# A two-helix minibinder against a peptidoglycan-associated lipoprotein

The starting design is a 65-residue minibinder that lays two helices against a peptidoglycan-associated lipoprotein from Acidobacteriota. Nothing here is measured in a lab: structures and outcomes alike are computed.

Target: MRVSKSLTPLSLSALLAVGLGVACSKPKPAPAPAPAPAPAPVAAPAPAPAPAGPTAEELAQQRRDAEMKQYAADKAAALKNIHFDFDKSDIMESDRPTLQGIADFMKKYSDVKIQVAGNCDERGTNEYNLALGNRRAAAALDYLKGLGVDESRVSTISYGKEKPLCSDSNEACWSQNRRDEFTATTEHVAQ

Starting binder: QNKEEIIENIGRIIKAMIKLLEKKAEREHHHHDEDSEEEKKIEKEEAKAFPALAEMLVDNLRKLA

The predicted pose of the binder on its target:
Amino acid sequence: MRVSKSLTPLSLSALLAVGLGVACSKPKPAPAPAPAPAPAPVAAPAPAPAPAGPTAEELAQQRRDAEMKQYAADKAAALKNIHFDFDKSDIMESDRPTLQGIADFMKKYSDVKIQVAGNCDERGTNEYNLALGNRRAAAALDYLKGLGVDESRVSTISYGKEKPLCSDSNEACWSQNRRDEFTATTEHVAQ
Amino acid sequence: QNKEEIIENIGRIIKAMIKLLEKKAEREHHHHDEDSEEEKKIEKEEAKAFPALAEMLVDNLRKLA
């Protein structure tokens, strides 16, 4: 196709000279300069369109997802057990930082509600330990109230000795069972 | 709110209260003047447990309402 354009009428004139010029060593009609086809370098494909950035809804979802991930991490860091001495329901000094952390967590996530589950070691009757576990849960609730947590956001339950973490009859196990557990009963929802 | 868990709690509380009433009735039927100091201590502690269990029962019943 490029070649056919070069064969304009000028090419025909050269042929008419043939009747004499066959012996001429000259003819080298210059082909039309290649059209260097400055084929427009526009032929370089346009760069693929940059991927569209996230939509406003995609950004909002990314924000909610990040917030829920942070919530899960904050919850896991805050909702740790507290422990008690044998037959006592007094909050131990060593557990005050844990209760402060729970209070701070609940202030950060104002829609969260928790349950405090009181527990006992195996010693004593089920009936006695059911009541003791309730006193342990109530002590934690009272402490959290003193830290400014709304009582309506905290429920209490006692398992007495019916939900042990371990069953060995020794202090290593008993000290683990004398505890309050904290669980979220209403979870945070990112808006 | 897990209603099944609340109902299980109510059951545990009622069972504990019934057992304390049975223990009290057994002590009254036998009339033991020779109770040891340990038995007197246990009896006193169980007497404290009953009103606490009753309050726990009311609290759990309110959660169902």

From the binder's first helix, K19, L20 and K23 gather around target E127, while R12 rests on target Y159. From the second, E45, L53 and M56 meet the target's helical surface between Y128 and N134. Each variant is made from, and compared with, the best design so far, called the parent sequence.

## The face of the two helices

Problem. The edit is M to N at position 56, where the methionine lies against target L130, A131 and N134. Should this variant bind worse than the parent sequence?

Solution. Yes, it is predicted to bind worse, and it cannot be placed reliably. Short, polar asparagine probably cannot cover this largely nonpolar patch.

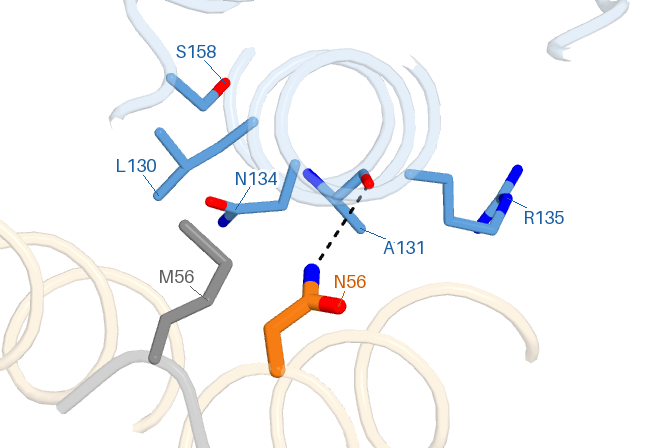
M to N at position 56 near target L130, A131 and N134, with the old side chain gray, the new one orange and target residues blue. In every panel, a dashed line is a polar contact in that particular model; the text goes by what most predictions agree on, which may be fewer bonds.

Problem. A variant combines K to N at position 19, E to Y at 45, A to G at 49 and M to Q at 56. Binder K19 contacts target E127, which A49 grazes; E45 meets target Y128, and M56 the patch around target L130. Is it a stronger or weaker candidate?

Solution. Much weaker, it seems, with no dependable pose. Losing methionine may hurt again, and glycine can loosen a helix, but the edits cannot be separated.

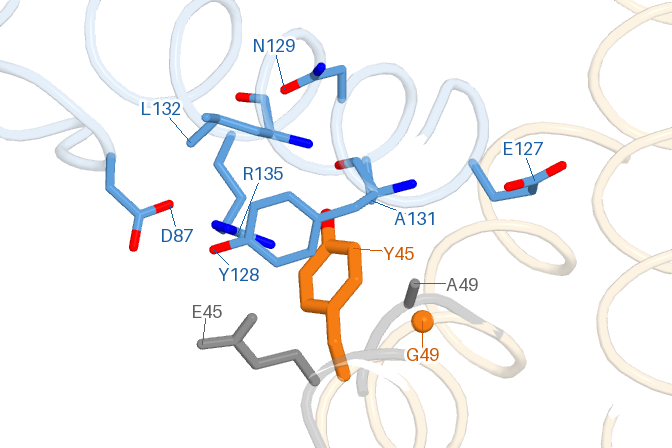
E to Y at 45 and A to G at 49, laid onto the parent's pose near target E127 and Y128.

Problem. Take N to A at position 9, A to K at 16, K to A at 19 and E to H at 45. Binder N9 brushes target I157, A16 brushes target E127 and L130, and K19 and E45 contact target E127 and Y128 respectively. True or false: binding changes very little.

Solution. False; predicted binding deteriorates sharply, and the placement becomes uncertain. Lysine may crowd position 16, though any of the edits could be responsible.

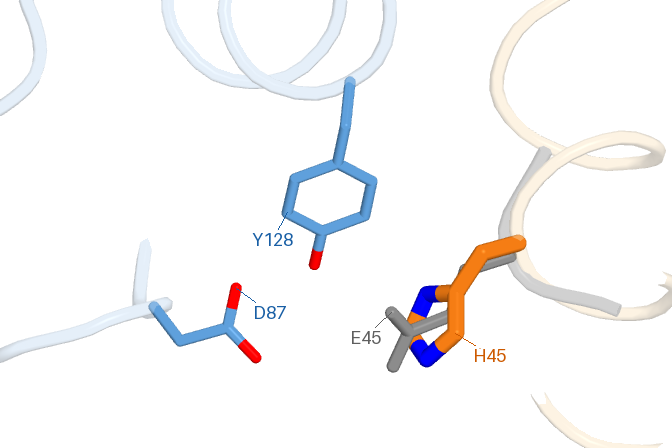
E to H at 45, laid onto the parent's pose near target D87 and Y128.

Problem. Binder L53 leans on target L130. Would L to Y at position 53 make the binder better?

Solution. Probably not; it looks far worse, and no clear binding arrangement emerges. A broad ring with a hydroxyl may not fit where leucine meets leucine.

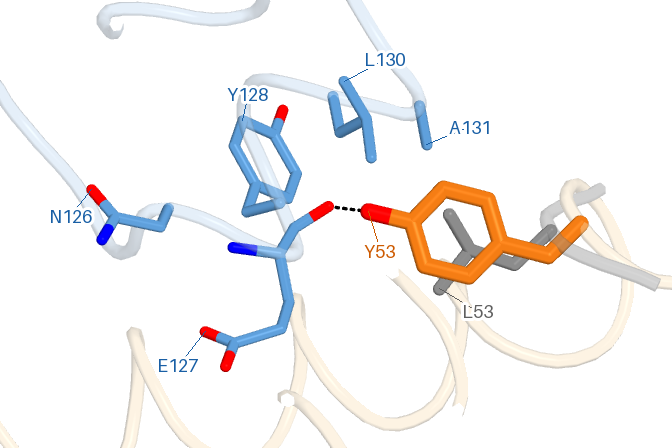
L to Y at 53 near target E127, L130 and A131.

Problem. Binder R12 rests on target Y159. Should R to W at position 12 bind worse than the parent sequence?

Solution. Yes, far worse in the prediction, with the pose left unresolved. Rigid tryptophan presumably cannot reproduce the reach of flexible, charged arginine toward that ring.

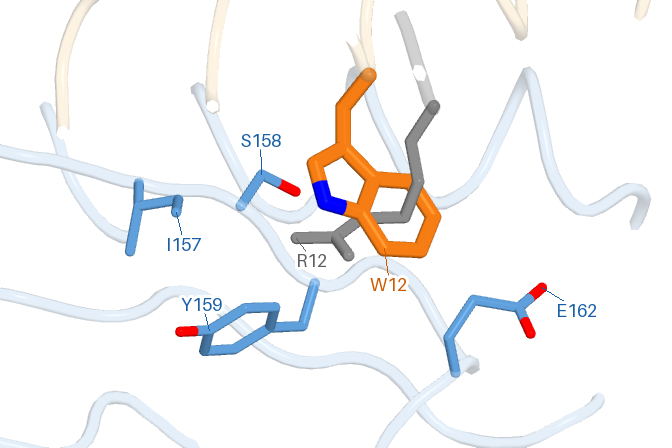
R to W at 12 near target Y159 and E162.

Problem. Binder E45 lies against target Y128. Is E to F at position 45 a stronger or weaker candidate?

Solution. Weaker, it seems, and it has no trustworthy placement. Pairing aromatic rings is chemically plausible, but phenylalanine may be too bulky here.

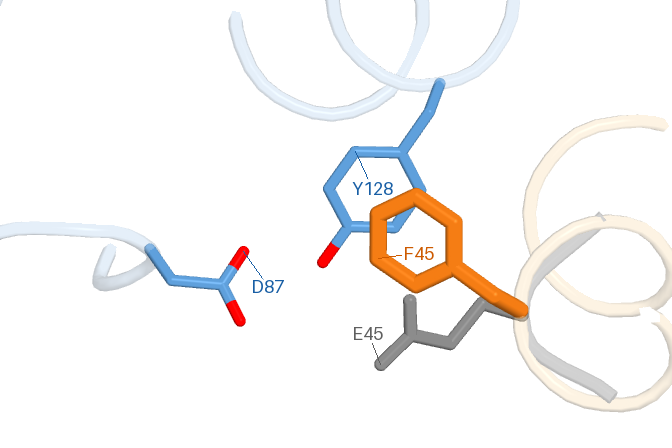
E to F at 45, laid onto the parent's pose near target D87 and Y128.

## The edges of the interface

Problem. Binder N9 only grazes target I157. True or false: N to Q at position 9 changes binding very little.

Solution. False; predicted binding improves greatly. Binder Q9 settles against target I157 and hydrogen-bonds to the backbone of target S158, while binder Q1 gains contact with target S155. The extra methylene probably brings the amide within reach of the strand. This variant becomes the parent sequence.

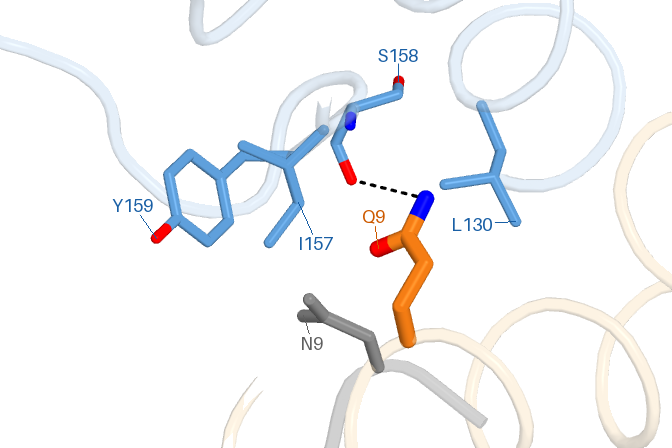
N to Q at 9 near target I157 and S158.

Problem. Binder P51, in the second helix, makes no lasting target contact. Would P to L at position 51 make the binder better?

Solution. Probably not; it looks worse. Leucine also stays clear of the target, and binder E45 loses target Y128. Proline often bends a helix, so replacing it may shift residues some distance away.

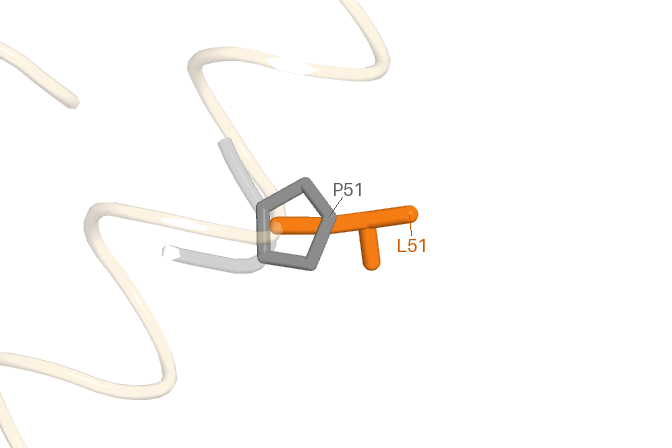
P to L at 51, with no target residue close enough to draw.

Problem. Binder L20 presses against target E127. Should L to M at position 20 bind worse than the parent sequence?

Solution. Yes, it is expected to bind worse. Methionine still meets target E127, so the contacts do not explain the decline.

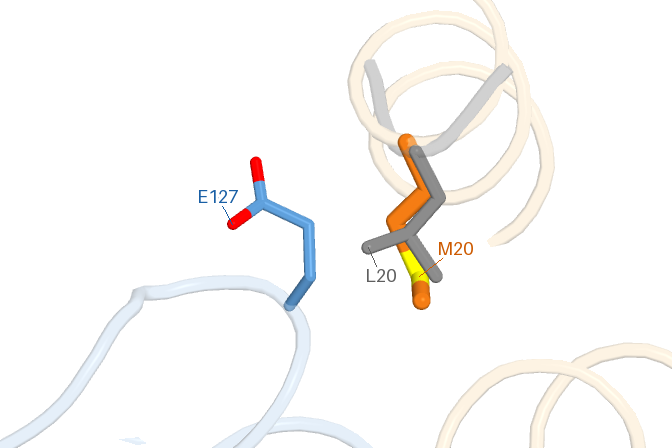
L to M at 20 beside target E127.

Problem. Binder A52 lightly touches target A131. Is A to F at position 52 a stronger or weaker candidate?

Solution. Weaker, it seems. The ring reaches target R135, and binder A49 gains contact with target Y128. Added contact is apparently not enough, perhaps because a large nonpolar group suits this charged edge poorly.

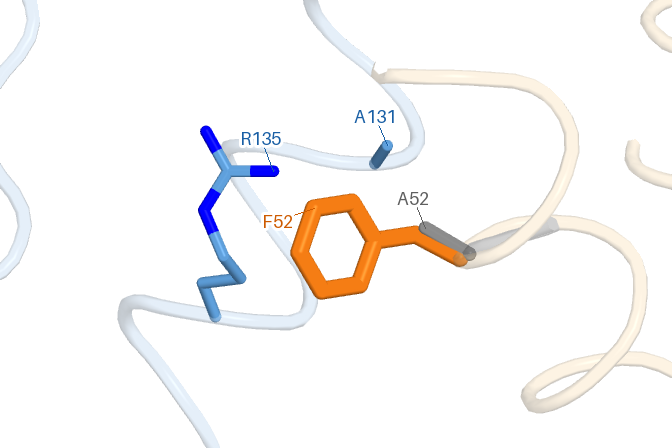
A to F at 52 near target A131 and R135.

Problem. Start again from binder A52, just touching target A131. True or false: A to E at position 52 changes binding very little.

Solution. False; modelled binding improves. Glutamate lies along target A131 and R135 and forms a salt bridge with the arginine. Since phenylalanine also reaches it, complementary charge is the likely difference. The parent sequence now carries Q9 and E52.

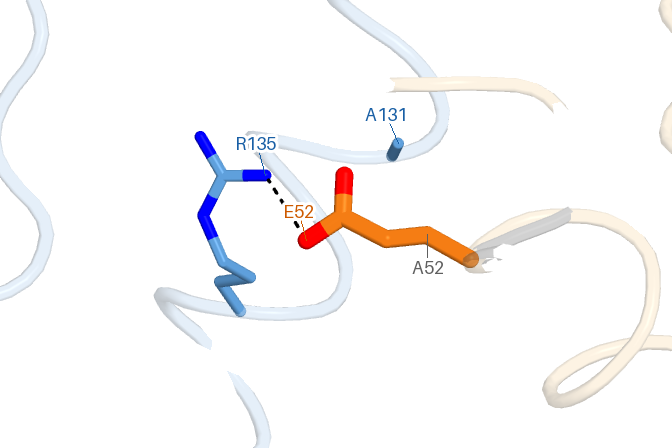
A to E at 52 near target A131 and R135.

## Around the target's helix and strands

Problem. A variant joins R to I at position 12, I to Y at 13, A to R at 16 and K to M at 19. Binder R12 contacts target Y159, I13 skims target L130, and A16 and K19 meet target E127. Would these edits make the binder better?

Solution. Probably not; it looks far worse. Binder Y13 lies on target L130, and R16 meets target N126 and forms a salt bridge with target E127. The second helix gains contacts with target T125 and E127. However, binder I12 loses target Y159, M19 scarcely reaches target E127, and K23 loses its salt bridge. These losses plausibly outweigh the gains, though no single edit can be blamed.

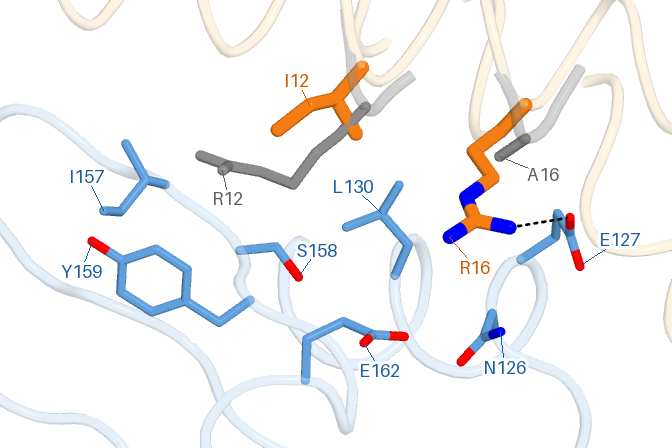
A to R at 16 and R to I at 12 near target N126, E127, L130 and Y159.

Problem. Binder E45 sits against target Y128. Should E to A at position 45 bind worse than the parent sequence?

Solution. No, the prediction is about the same, and the parent sequence stays. Alanine keeps the contact, suggesting that the charge is dispensable and a small side chain suffices.

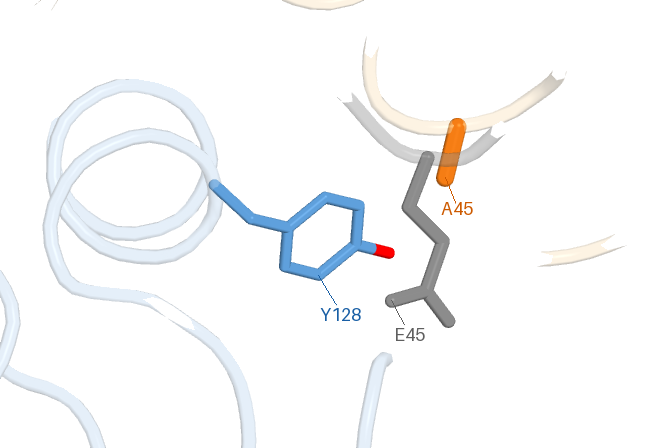
E to A at 45 beside target Y128.

Problem. Binder R12 lies on target Y159. Is R to Y at position 12 a stronger or weaker candidate?

Solution. Much weaker, it seems. Tyrosine loses target Y159 and only brushes target L130. As with tryptophan, a ring appears unable to replace arginine's length and charge.

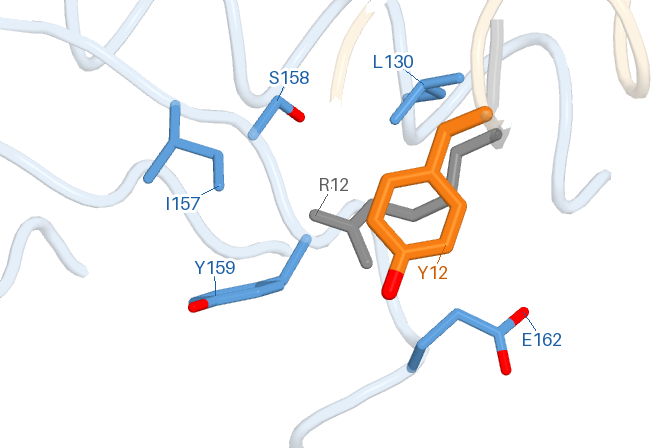
R to Y at 12 near target L130 and Y159.

Problem. Binder K63 makes a glancing contact with target T156. True or false: K to E at position 63 changes binding very little.

Solution. True, as predicted here, so the parent sequence stays. Glutamate makes no persistent target contact, which suggests that the lysine contributes little in this design.

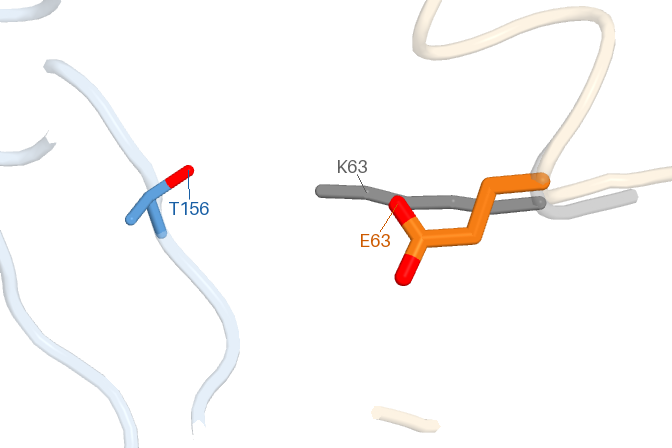
K to E at 63 near target T156.

Problem. Binder K19 runs alongside target E127. Would K to F at position 19 make the binder better?

Solution. Probably not; it looks far worse. Phenylalanine still meets target E127, and binder I42 and E45 gain contacts with target T125, but binder K23 loses its salt bridge. Exchanging a positive charge for a ring likely disturbs the arrangement around the glutamate.

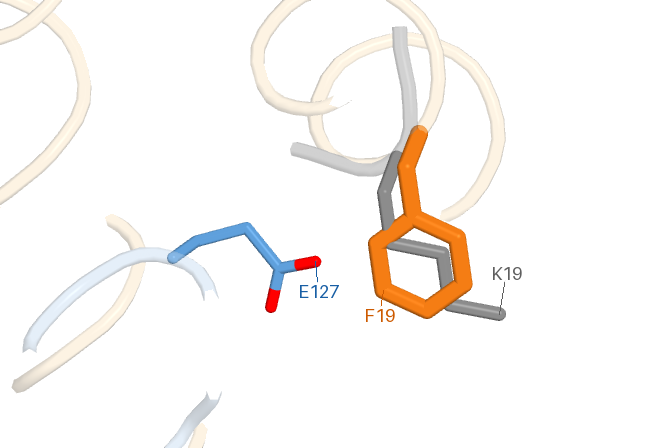
K to F at 19 beside target E127.

Problem. Take D to G at position 33, D to M at 35, E to D at 46 and A to L at 49. Binder D33 and D35 are loop residues without stable target contacts, E46 sits near the like charge of target E127, and A49 meets target Y128. Should this variant bind worse than the parent sequence?

Solution. No, it should bind better, by prediction, and all its edits are kept. Binder L49 spans target E127 and Y128, while G33, M35 and D46 make no lasting target contact. Binder E45 loses target Y128, and L53 loses target L130. Fuller packing and reduced repulsion may both help, but neither is tested alone.

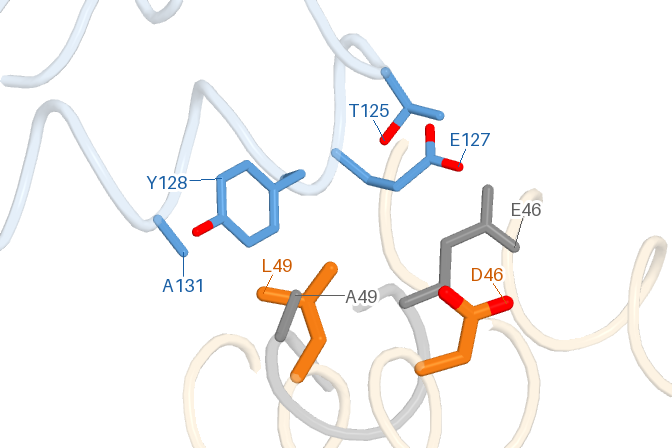
A to L at 49 and E to D at 46 near target E127 and Y128.

## What this target wants

The best design carries Q9, G33, M35, D46, L49 and E52. It is predicted to bind far better than the start, with a confidently modelled interface.

Final binder: QNKEEIIEQIGRIIKAMIKLLEKKAEREHHHHGEMSEEEKKIEKEDAKLFPELAEMLVDNLRKLA

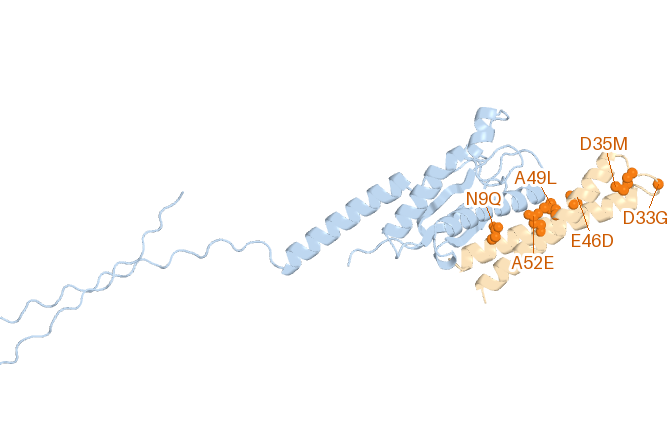
The final complex, with the target pale blue, the binder pale orange and side chains differing from the start as orange spheres.

Along the target's strands, the predictions favor binder Q9, long enough to hydrogen-bond to the backbone of target S158. Binder Q1, E5 and K63 add hydrogen bonds to target S155, Q115 and T156, though their value is unproven. Beside them, flexible, charged R12 covers target L130 and Y159.

On the target's helix, they favor binder K19, L20 and K23 around E127, largely nonpolar M56 over L130, A131 and N134, and acidic E52 opposite R135. Binder L49 with the shorter D46 is promising, but is supported only as part of a combined change.

The predictions discourage aromatic rings at binder positions 12, 19, 45, 52 and 53, a short polar residue at 56, methionine at 20, and leucine in place of P51. They also suggest preserving the salt bridge from binder K23 to target E127, even when giving it up brings new contacts elsewhere.